Q: What is the target, and where does the design start?

A: The target is a Streptomyces SMI1/KNR4 family protein, possibly one domain of it, and the binder is a 73-residue minibinder. All structures and outcomes here are computed predictions, not measurements.

Target: MTAVTQLLDDIQERLTLLRRPVVADLERPGLPEDELRRMLGDVPDEVRDWFSWCNGTRRRAGQTVGDAAFIPGYIFPSASEARGVRRPGHRDLDAMGEWLPILLSASSDLYAAVWKGSAFVGVAGVLQGAETEIEFLTVEEMLRVQLAAFGSGAYFLDEGELEVDDDLLDDAYRQVTGREPLD

Starting binder: DDFEDLIERLENAQENLPPEDRSALEEIKEIIQELTGDGSPEDFSPEEFEKLDSKQKKKLIKAVKKLERKVFF

Computed backbone of the complex, before any changes:
Amino acid sequence: MTAVTQLLDDIQERLTLLRRPVVADLERPGLPEDELRRMLGDVPDEVRDWFSWCNGTRRRAGQTVGDAAFIPGYIFPSASEARGVRRPGHRDLDAMGEWLPILLSASSDLYAAVWKGSAFVGVAGVLQGAETEIEFLTVEEMLRVQLAAFGSGAYFLDEGELEVDDDLLDDAYRQVTGREPLD
Amino acid sequence: DDFEDLIERLENAQENLPPEDRSALEEIKEIIQELTGDGSPEDFSPEEFEKLDSKQKKKLIKAVKKLERKVFF
Repeated sequence: MTAVTQLLDDIQERLTLLRRPVVADLERPGLPEDELRRMLGDVPDEVRDWFSWCNGTRRRAGQTVGDAAFIPGYIFPSASEARGVRRPGHRDLDAMGEWLPILLSASSDLYAAVWKGSAFVGVAGVLQGAETEIEFLTVEEMLRVQLAAFGSGAYFLDEGELEVDDDLLDDAYRQVTGREPLD
Repeated sequence: DDFEDLIERLENAQENLPPEDRSALEEIKEIIQELTGDGSPEDFSPEEFEKLDSKQKKKLIKAVKKLERKVFF
């Protein structure tokens, strides 16, 4: 049991309590170790933990982005989907290091794990209208912020959709990280 | 190009939004009108987008993200 996999279990429990349809569509468990190495090569431990826990979110006819979301607006990708997004490259992420998406959206917005050799750099947000920057120092830190957001009501259910209270999310970020939110 | 990306996101939403949620597109047009002071959101241009400060751009992008949660895959 690693910190990443425990925190992912905790978020799944939050989604279950909120009766989110995504819970039934998470392809769990994820990839076994030898397939992870074959598909992704040498990736940081936290990235291995991520895709060992879940290998994507099943798509269904009539599914909205909200139905599939693991956190508001973002979907847990399969390793194959993450590789597909990685393959054409990304100017800003390529300049930061080696990278792989860990959360995808309906747009080009995403979160990527970034590393250099054996050194983890962080999790970068690729967000329209913002510079691509490291937002979290580790996948664990990102998950702790997200779990805090579920706990504080920063992520809340409104008319059947997960929504975000930006002020409460900023509070969760400060509380967990001790830093000011980017931008 | 941030403007082109924004327009592509709005076009995707227009094409894939459930019929019962189409009024949400009018909310985006209202936000554009408020931010630009323009009488016609249909005339929203790259020049008007670039006049917005970062706070205003973020407000618009957040509204689009909220809309996108309702979009069909």

Q: How does the binder sit?

A: Mostly along its fourth helix and tail. Helix 4's K62, K65 and R69 form salt bridges with target D166, D109 and E163, respectively. The tail pairs backbone with the target and lays F73 against target R59, Q63, T64, V65, A68 and I75. From helix 1, R9 reaches target S107, D109 and Q128.

Q: What does the substitution K65Q do?

A: It gives a better predicted binder and becomes the template, the design that further candidates build on and are compared with. In helix 4, lysine's salt bridge with target D109 gives way to glutamine hydrogen bonds with both D109 and Y74. An amide can donate and accept hydrogen bonds, which may suit this mixed site better than a charge.

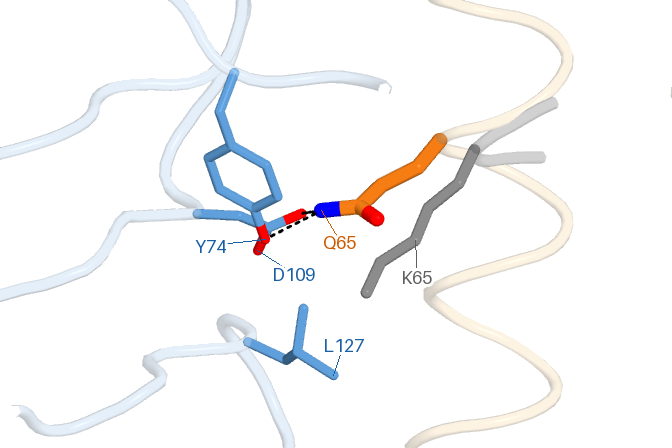
K65Q beside target Y74, D109 and L127, with the old side chain gray, the new one orange and target residues blue. Here and below, any dashes link polar atoms that lie close in one sampled model; the text goes by what most predictions agree on, which may be fewer bonds.

Q: What about R9N, R69T and F73D together?

A: This candidate is far less likely to bind, by the model, and is dropped. No reliable pose emerges. The substitutions remove arginines that pair with target D109 and E163, and put a charge where the tail's ring packs, but their effects cannot be separated.

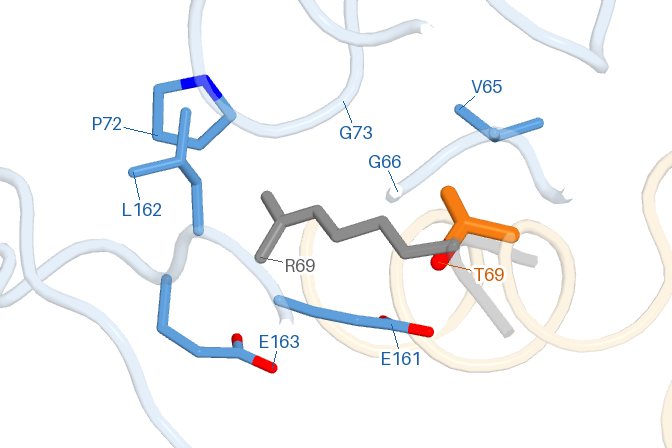
R69T with target V65, G66, P72, G73 and E163.

Q: And R69T alone?

A: The modelled interface improves, making this the template. At the end of helix 4, threonine keeps the backbone hydrogen bond to target G66 while giving up arginine's contacts with target P72, G73 and E163. Binder K66 now pairs with E163, which may compensate. The previous candidate's loss therefore probably involves R9N, F73D or both.

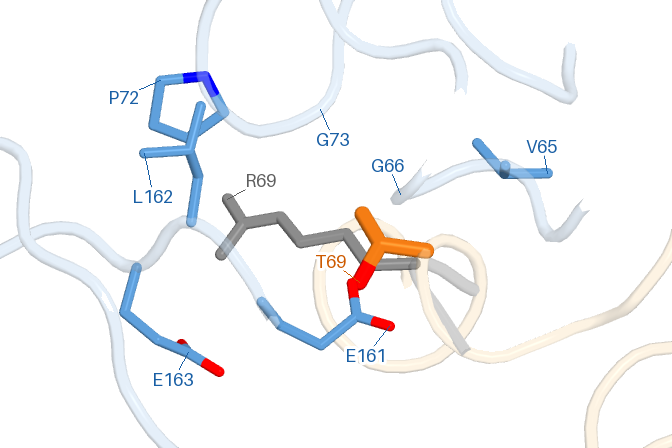
R69T with target G66, P72, G73 and E163.

Q: How do R9Q, K55R and Q65D fare?

A: They are predicted to destabilize the complex greatly, so the template stays. No convincing pose remains to inspect. Binder R9 loses the charge that pairs with target D109, and aspartate at 65 could repel that same residue. The role of changing helix 4's K55, which rests on target D183, is unknown.

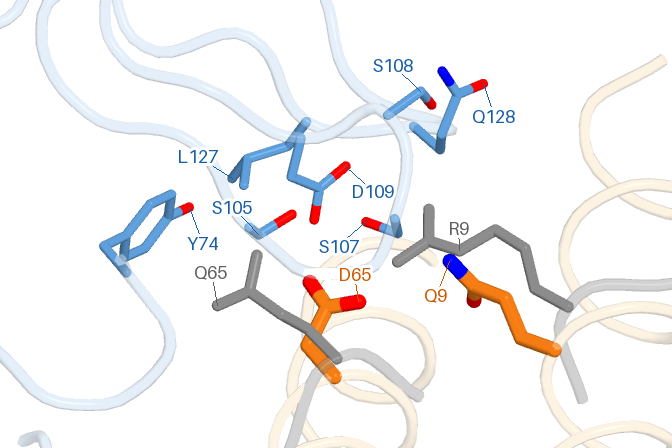
Q65D and R9Q near target Y74, S107 and D109.

Q: What happens with E68H?

A: It makes a much poorer predicted binder and is discarded. The glutamate, in helix 4, hydrogen-bonds to target S107, though it lies near the like-charged D109. With histidine, the model cannot place the binder confidently. Perhaps the ring cannot reproduce that hydrogen bond, and this outweighs any relief from repulsion.

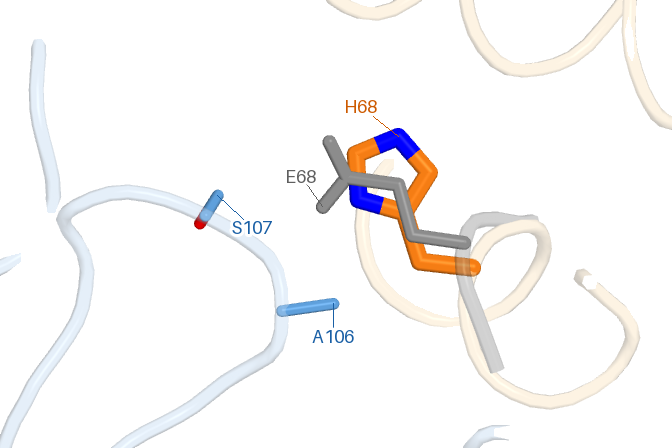
E68H beside target A106 and S107.

Q: And R9A, K55R and F73Y?

A: By the model, binding becomes far less likely, and none is kept. There is no dependable pose. Alanine cannot make R9's salt bridge to target D109, and tyrosine adds a hydroxyl to the tail's closely packed ring. Either could matter, as could K55R.

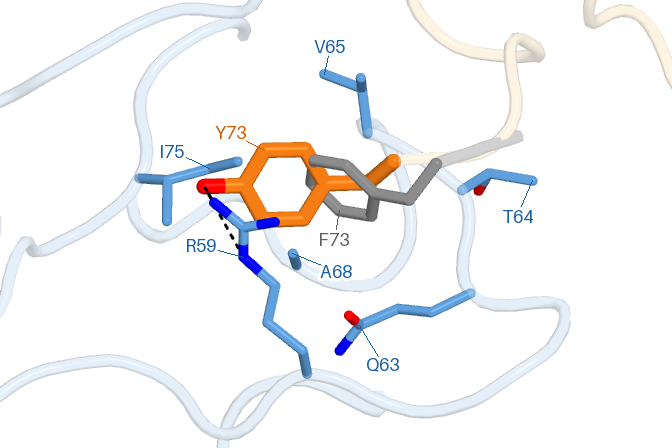
F73Y among target R59, Q63, T64, V65, A68 and I75.

Q: What of R9Q, K58G and K70S?

A: The modelled interface deteriorates sharply, leaving the template unchanged. The binder finds no settled position. Besides the loss of R9's charge, glycine removes K58's packing on target L127 and A130 and its salt bridge with E133, and may weaken helix 4. Binder K70 only grazes the target, but blame cannot be assigned.

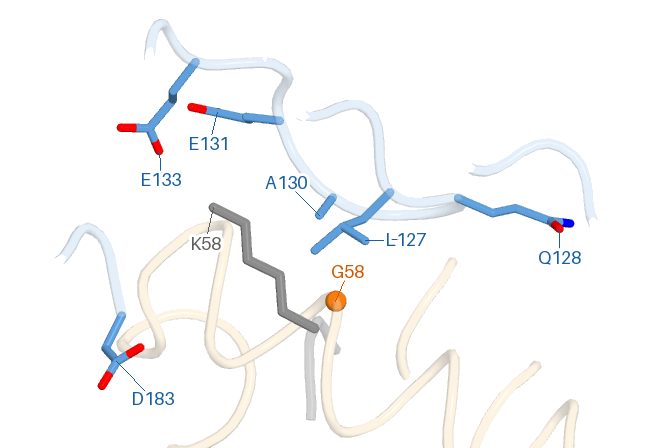
K58G near target L127, A130 and E133.

Q: What does I61V do?

A: The candidate is a poorer predicted binder and is set aside. Isoleucine in helix 4 lies against target L127, G129 and A130, whereas valine reaches only L127. The smaller side chain probably underfills this patch, despite new hydrogen bonds from binder D5 and R9 to target Q128.

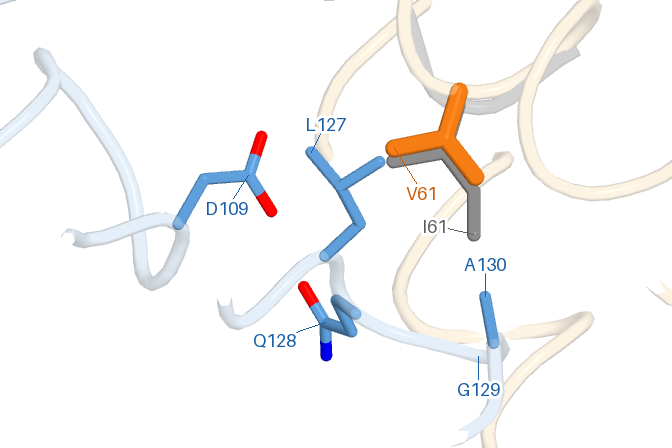
I61V facing target D109 and L127 through A130.

Q: And T69L?

A: It is predicted to destabilize the complex markedly, and threonine stays. The backbone hydrogen bond to target G66 survives, while binder Q65 stops packing on target Y74. That hardly explains so large a loss. Size alone is unlikely to be the cause, since the longer arginine fits here.

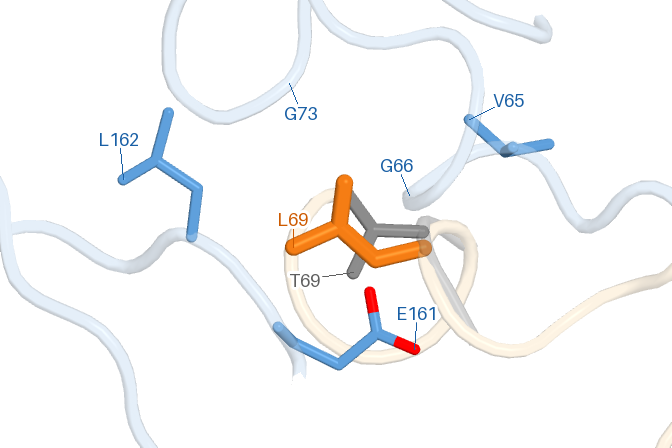
T69L near target V65, G66, G73 and E161.

Q: How about D2A, I61L and F72K?

A: Together they are predicted to stabilize the complex, and all enter the template. Leucine keeps isoleucine's contacts and adds target Q128. In the tail, lysine lies along target G62 and T64, as phenylalanine does, and adds Q63. Alanine in helix 1 only brushes target G129, where aspartate packs, and binder Q65 gains contact with target S105. Broader packing may explain the gain, but no single substitution can be credited.

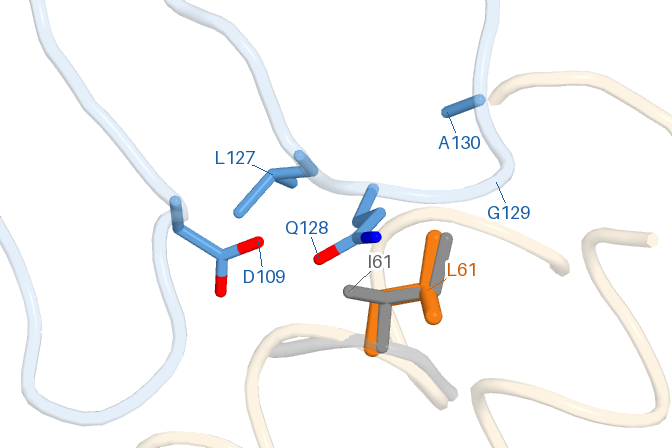
I61L facing target D109 and L127 through A130.

Q: What comes of F73L?

A: The modelled interface deteriorates, so phenylalanine stays. Leucine keeps the backbone bond to target Q63 and most of the packing, trading target A68 for I75. However, binder K72 loses target Q63 and T64, and binder Q65 loses S105. The larger, flat ring may seat the tail better.

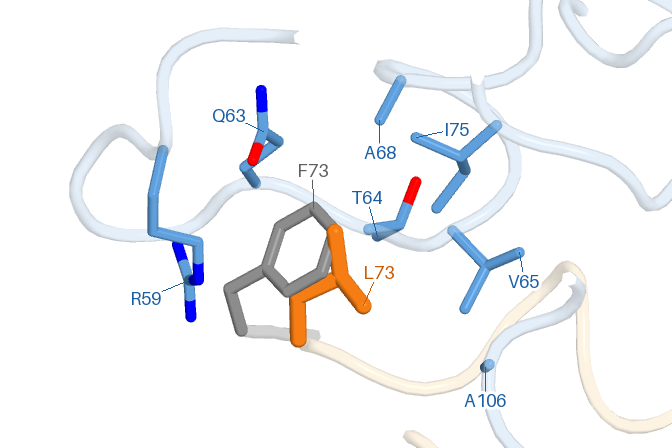
F73L among target R59, Q63, T64, V65, A68 and I75.

Q: And D21Y?

A: Predicted binding is about the same, and the template stands. This loop aspartate has no lasting target contact, and tyrosine merely skims target E159 and E161. A new salt bridge from binder K70 to target E163 brings no clear benefit.

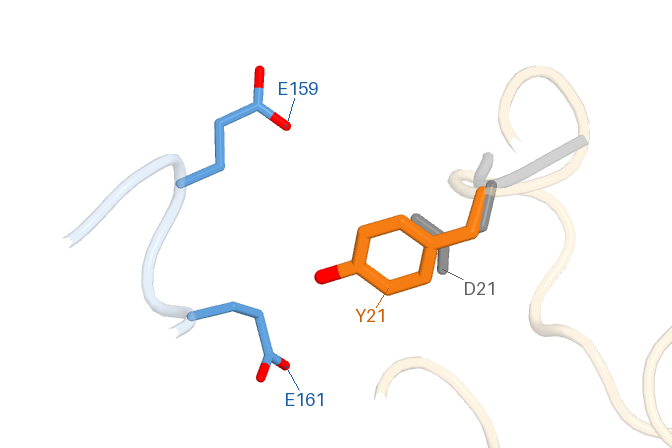
D21Y near target E159 and E161.

Q: What about K51S?

A: The modelled interface is essentially unchanged, so it is not adopted. Neither side chain at this helix 3 position steadily touches the target, which probably explains the indifference.

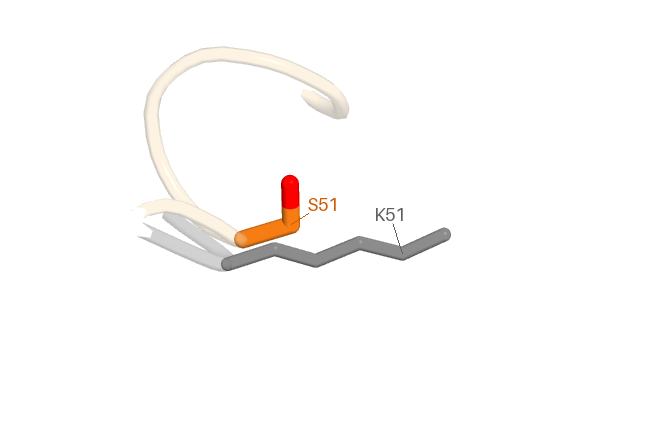
K51S, with no target residue close enough to show.

Q: And V64I?

A: The candidate is about as likely to bind, by the model, and valine stays. Although it lies in helix 4, this position holds no consistent target contact with either side chain.

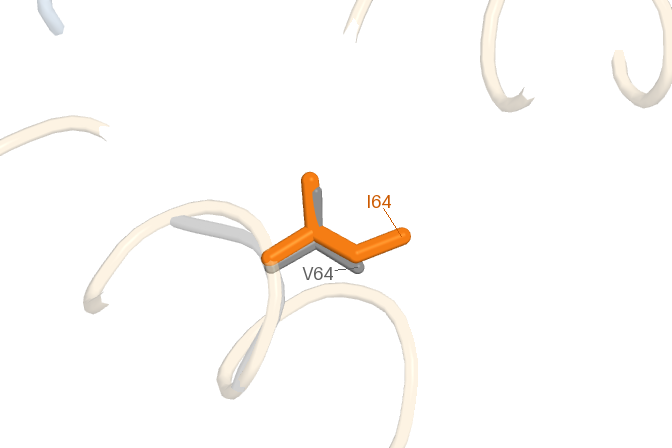
V64I, with no target residue near enough to draw.

Q: What do E68Y, K72Q and F73Y do?

A: They yield a far poorer predicted binder and are not kept. Tyrosine at 68 packs on target A106 and S107 but loses glutamate's hydrogen bond, and binder R9 also loses its bond to S107. Glutamine at 72 has little hold on target G62 through T64. Tyrosine at 73 gains hydrogen bonding to target R59 and contact with I75, but leaves T64. The loss around S107 echoes E68H, though any of these substitutions could contribute.

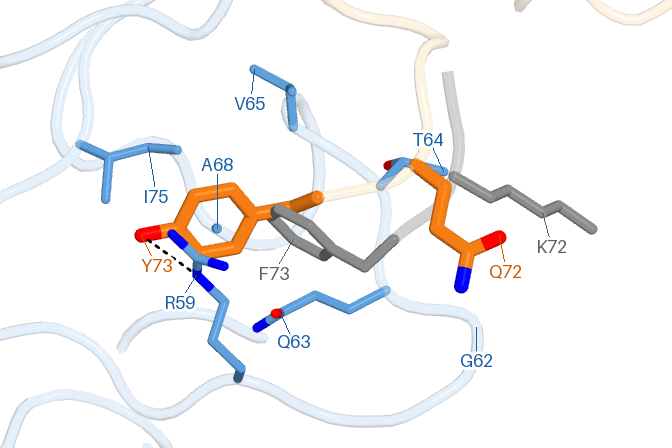
F73Y and K72Q with target R59, G62, Q63, T64 and V65.

Q: Which design comes out best?

A: The one carrying D2A, I61L, K65Q, R69T and F72K, a far better predicted binder than the start.

Final binder: DAFEDLIERLENAQENLPPEDRSALEEIKEIIQELTGDGSPEDFSPEEFEKLDSKQKKKLLKAVQKLETKVKF

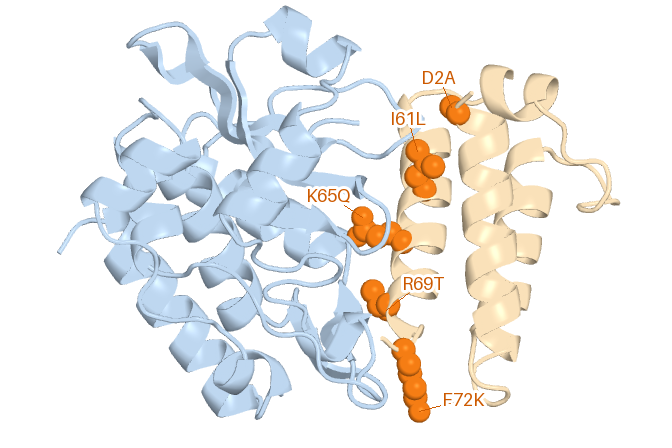
The final complex, target pale blue and binder pale orange, with side chains that differ from the start as orange spheres.

Q: What does this target want from a binder?

A: The predictions favor helix 4 and the tail carrying the interface. They favor an aliphatic side chain larger than valine at binder position 61 against target L127 through A130, an amide at 65 for target Y74 and D109, and glutamate at 68 for target S107. Threonine suits 69, where the backbone pairs with the target, and phenylalanine suits 73.

Positive charges at binder positions 9, 58 and 66 meet target D109, E133 and E163, and binder K72 lies along target G62 through T64, though none of these is tested alone. The predictions argue against valine at 61, histidine at 68 and leucine at 69 or 73, while the substitutions at 21, 51 and 64 make little difference.